The target is a sterol-binding protein from Bacillota.

Target sequence: MPDLNRIFAELHQKLEAAPDRWKETEISCQFDLSGEGGGTYHLVLAGGRADVGPGAPDAPKVTLSMAADAFERMLGGQLNPTAAFMSGQLKIQGDMGMAMKLQGLLQ

Starting minibinder: MNFLNSDDDILFRVLRIITRAFVISMVYWLAKEGSKKLSYETIKKLAEKKSFSLFPFTEEEKKEVKKDIDEILKFLLN

All structures and changes in binding described here come from computation, with nothing measured in the lab.

Step 1 makes the binder mutations M1I, I24L and I72L. M1, in a loop, has no lasting target contact, I24 in helix 1 lies against target T82, F85 and I92, and I72 in helix 3 touches T82. The trio is predicted to impair binding and is dropped. L24 keeps the same partners, L72 moves to target F85, and the binder shifts. Side-chain shape may matter, but the contacts offer no clear explanation.

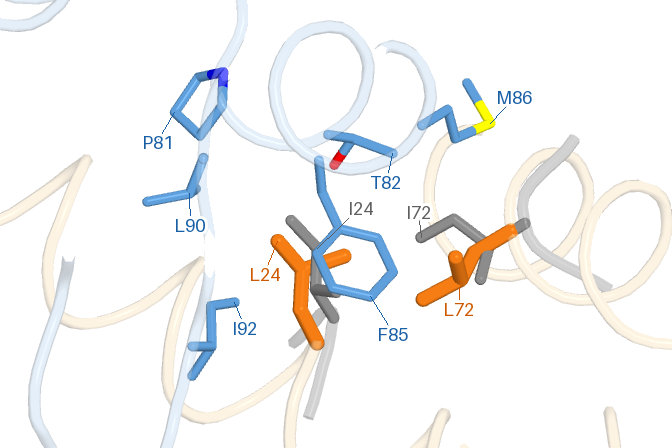
I24L and I72L near target T82, F85 and I92, with old side chains in gray, new ones in orange and target residues in blue. These views use one predicted model apiece and draw its polar contacts as dashes; the description keeps to bonds found in a majority of the models.

Step 2 tries W29Q in helix 1 and E61R in helix 3. The tryptophan rests on target M96 and A99, while the glutamate has no steady partner. This version scores above the start and becomes the running best. Neither new residue holds a contact, but the binder repositions: its L11 and L15 reach target W22, and its D7 forms a salt bridge with target R6. Shedding the bulky ring may allow a better fit elsewhere.

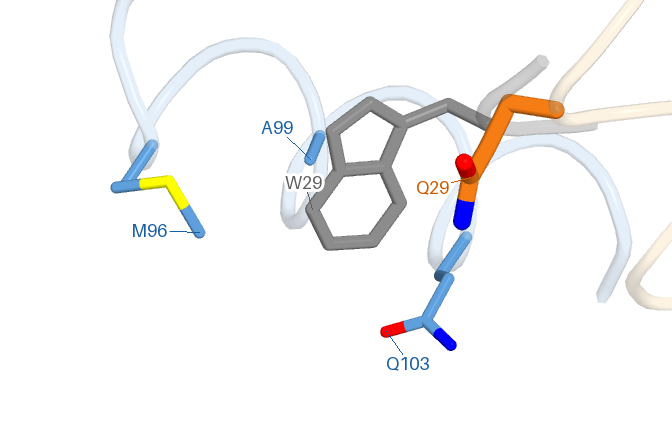
W29Q beside target M96, A99 and Q103.

Step 3 combines A21R and L38D. A21 in helix 1 nestles against target L64 and I92, and the loop residue L38 touches target L106. The result is a large predicted loss, and both are discarded. The binder no longer has a reliable placement, plausibly because charges now face greasy surfaces, and arginine needs far more room than alanine.

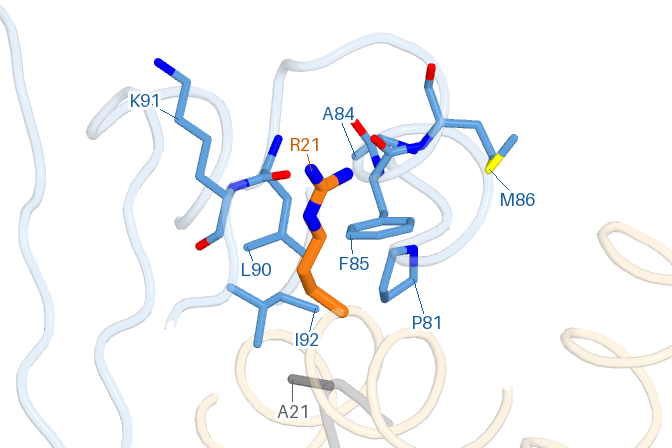
A21R laid onto the earlier design's pose, near target F85, L90 and I92.

In step 4, F55M changes a loop residue lying on target T25 and I27, and F75L changes a helix 3 residue covering target T82, A83 and M86. The pair is predicted to bind far worse and is left behind. M55 finds no stable partner, L75 retains only M86, and the binder moves. Lost aromatic packing is a likely cause, though the two effects cannot be separated.

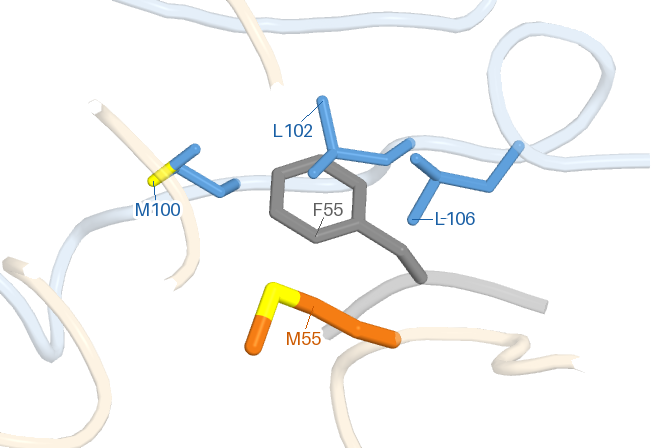
F55M with the old binder laid onto the new pose, showing target M100, L102 and L106.

Step 5 pairs L15M, at a helix 1 position touching target W22, with R61E, which turns an unpartnered arginine back into glutamate. Together they are predicted to improve binding, and both carry forward. M15 stays on W22, while E61 now forms a salt bridge with target R21. That charge pairing could explain the gain, though the flexible methionine may also contribute.

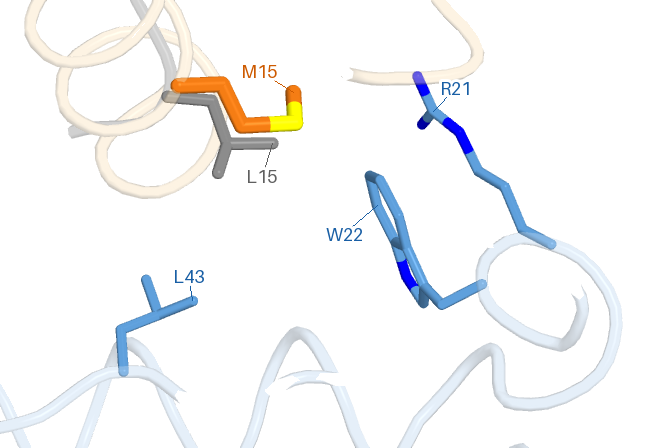
L15M next to target R21, W22 and L43.

Step 6 brings R20I and F57E. R20 in helix 1 leans on target P81, and F57, in a loop, grazes target R21. Predicted binding diminishes sharply, so neither stays. I20 still meets P81, but E57 makes no lasting contact, even with that arginine. The binder shifts and its L11 loses target L11 and W22, which may account for some of the damage.

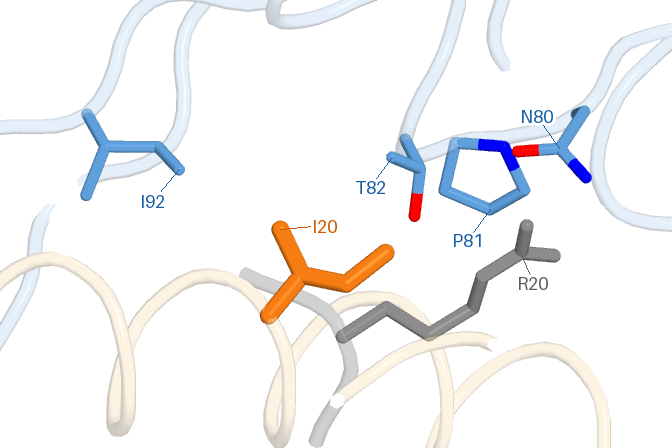
R20I near target N80, P81 and T82.

Step 7 tests R13Q and M26K in helix 1. R13 lies against target L75 and hydrogen-bonds to its backbone, while M26 touches target M98 and L102. Predicted binding is essentially unchanged, and the running best stands. Q13 only brushes L75, and K26 gains a salt bridge to target D95 and contact with M100. The gains may offset the losses, or neither position may matter much.

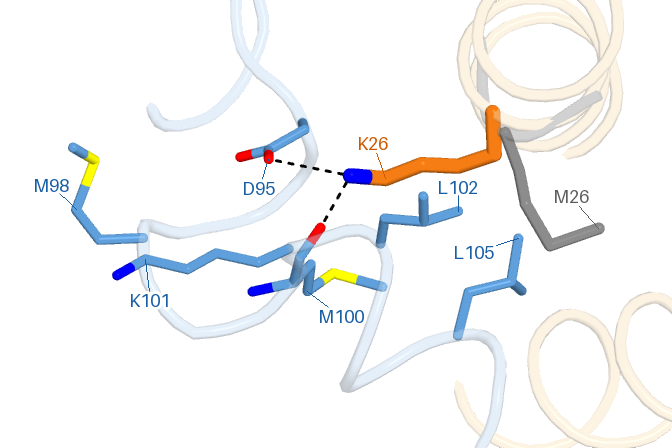
M26K among target D95, M98, M100 and L102.

Step 8 also works on helix 1, with R13V and I18S. Valine replaces the arginine bonded to target L75, and serine replaces an isoleucine seated on target C29 and F31. The variant scores far below the running best and is rejected. Its position on the target becomes uncertain. Since the previous step tolerated losing R13's hydrogen bond, suspicion falls on putting a small polar serine against a hydrophobic strand surface.

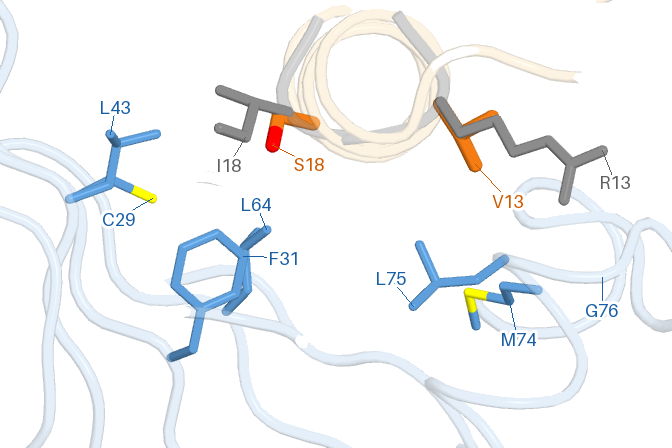
I18S and R13V with target C29, F31 and L75.

Step 9 introduces R20F and Y28K, at helix 1 positions that touch target P81 and F85 respectively. This is a predicted loss, and the pair is set aside. F20 reaches both P81 and T82, but K28 merely skims target I92, and the binder shifts. Giving up tyrosine's ring may cost more than the new phenylalanine supplies.

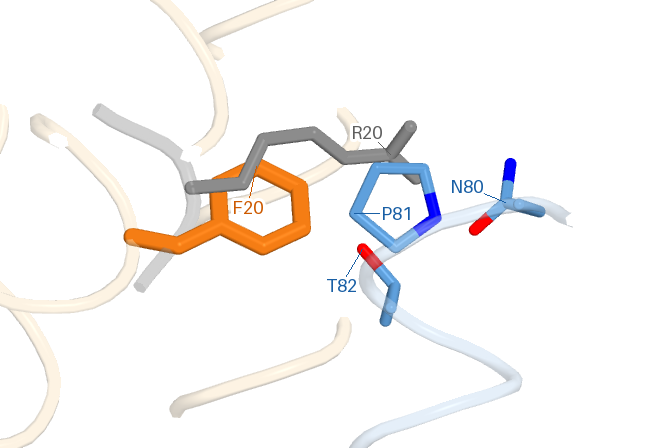
R20F beside target N80, P81 and T82.

Step 10 makes D7K and M26A. D7, in a loop, shares a backbone hydrogen bond with target K14, and M26 in helix 1 sits on target M98 and L102. The design scores level with the running best and is not adopted. K7 has no steady contact, and A26 touches target A99 instead. With both lysine and alanine tolerated, position 26 seems undemanding.

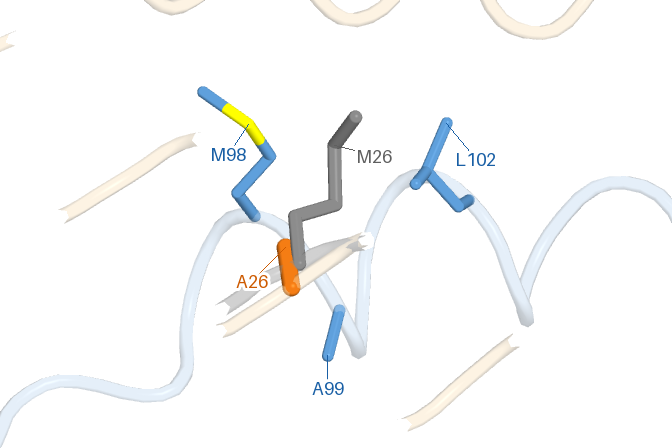
M26A near target M98, A99 and L102.

In step 11, R13N shortens the residue bonded to target L75, and L30V trims a helix 1 leucine touching target L102 and L106. No appreciable change in binding is predicted, so the running best holds. N13 preserves the backbone hydrogen bond and V30 keeps L102, suggesting that the extra length at these positions adds little.

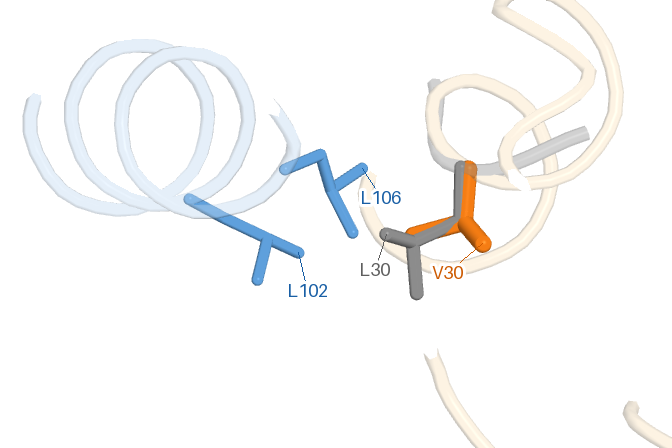
L30V with target L102 and L106.

Step 12 tries L54A and F75K. L54 in helix 2 has only glancing contact with target T25 and I27, while F75 lies on target T82 and M86. Predicted binding stays about the same, and neither is kept. A54 remains at the margin, and K75 touches only T82. F75's ring looks dispensable in this pose, which points toward F55M as the costlier mutation in step 4.

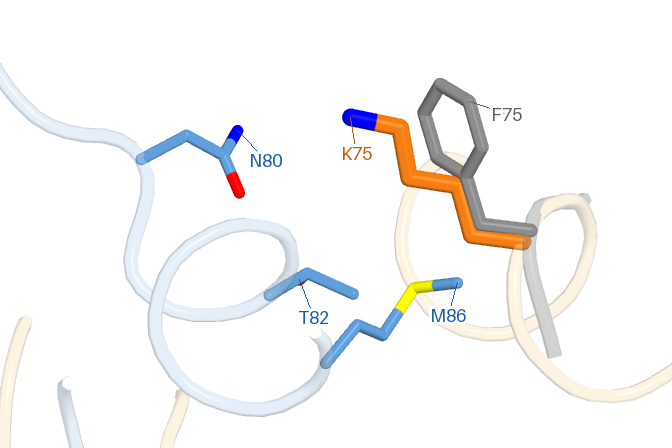
F75K near target N80, T82 and M86.

Step 13 combines V14I, at a helix 1 valine touching target L11, with F75I, again over target T82 and M86. The pair scores on a par with the running best, which remains in place. I14 extends to target L75, while I75 gives up M86. These modest packing changes may simply balance out.

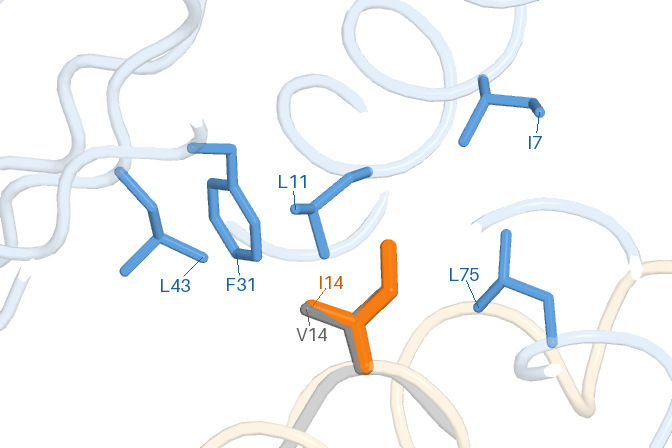
V14I among target I7, L11 and L75.

Step 14 makes I10T, I17L and R20F in helix 1. I10 touches target E10, K14 and L75, I17 touches M74 and L75, and R20 rests on P81. The set is predicted to boost binding and becomes the new running best. The binder resettles, with T10 keeping only K14. L17 now fits among target L64, F71, M74 and L90, and F20 spreads across P81, T82, F85 and L90. Fuller hydrophobic packing is the likely reason. R20F also appeared in a losing step, so its value may depend on its neighbors, and no single mutation can take the credit.

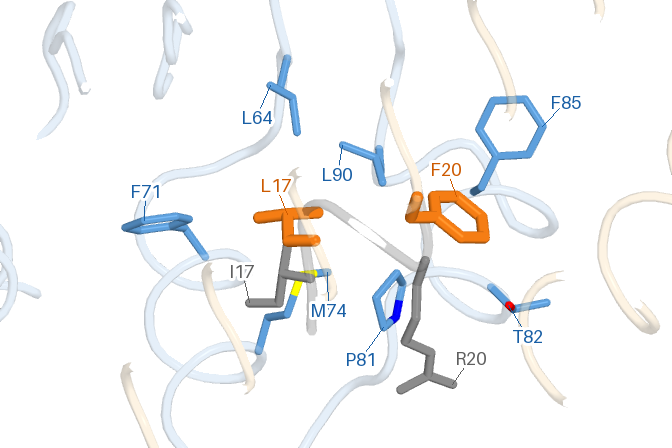
I17L and R20F against target L64, F71, M74, P81, F85 and L90.

Step 15 tests T10I, Y28F and F75K. In the running best, T10 touches target K14, Y28 lies along target G94, M98 and L102, and F75 covers target F85 and M86. The combination is predicted to impair binding severely and is dropped. I10 picks up target I7, E10 and L75, but F28 swaps its partners for F85, and K75 holds only M86. The binder shifts, and its L11 and M15 lose target R21. These mutations may undo the previous step's fit, even though F75K was tolerated in an earlier pose.

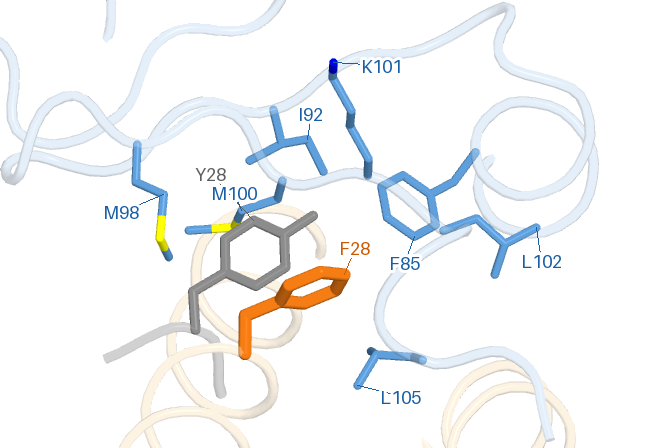
Y28F near target F85, M98 and L102.

Step 16 pairs L17K with N78L. L17 sits in the hydrophobic cluster of target L64, F71, M74 and L90, while N78, at the binder's tail, brushes target Q103. The variant is predicted to bind much worse and is discarded. No dependable binding pose emerges, most likely because burying a charged lysine among nonpolar residues is costly.

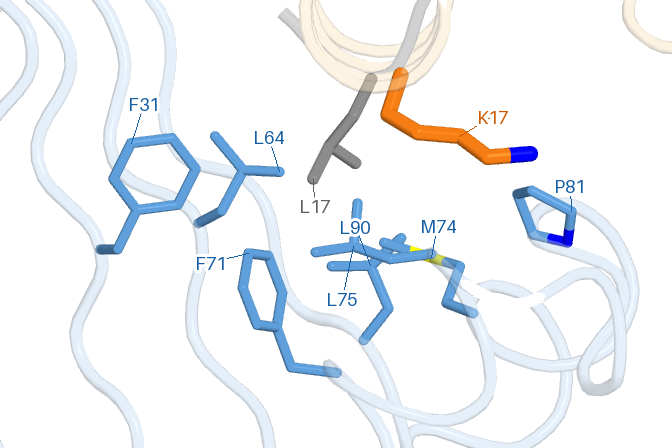
L17K among target L64, F71, M74 and L90.

The best design overall comes from step 14. It carries I10T, L15M, I17L, R20F and W29Q, and scores far above the start, with a confidently modelled interface.

Final sequence: MNFLNSDDDTLFRVMRLITFAFVISMVYQLAKEGSKKLSYETIKKLAEKKSFSLFPFTEEEKKEVKKDIDEILKFLLN

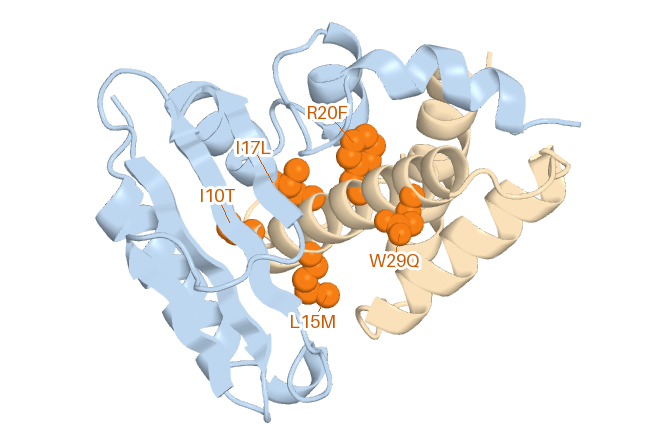
The final complex, with the target in pale blue, the binder in pale orange and side chains that differ from the start as orange spheres.

The predictions favor a binder that presents a hydrophobic face of helix 1 to this target. That means leucine at 17 for target L64, F71, M74 and L90, an aliphatic residue at 18 for the strands around I27 and C29, a small one at 21 beside L64 and I92, and, in this setting, phenylalanine at 20 over P81 and F85. Around that core, they favor keeping binder Y28 near target M98 and L102, binder F55 near target W22 and T25, and an acidic residue at 61 to meet target R21.

Binder positions 13 and 26 accept several substitutions, while tolerance at 75 seems to depend on the pose. Because every step bundles mutations, these assignments remain inferences. The predictions argue most against charged or polar side chains at 17, 18 and 21, and suggest caution about bulky tryptophan at 29.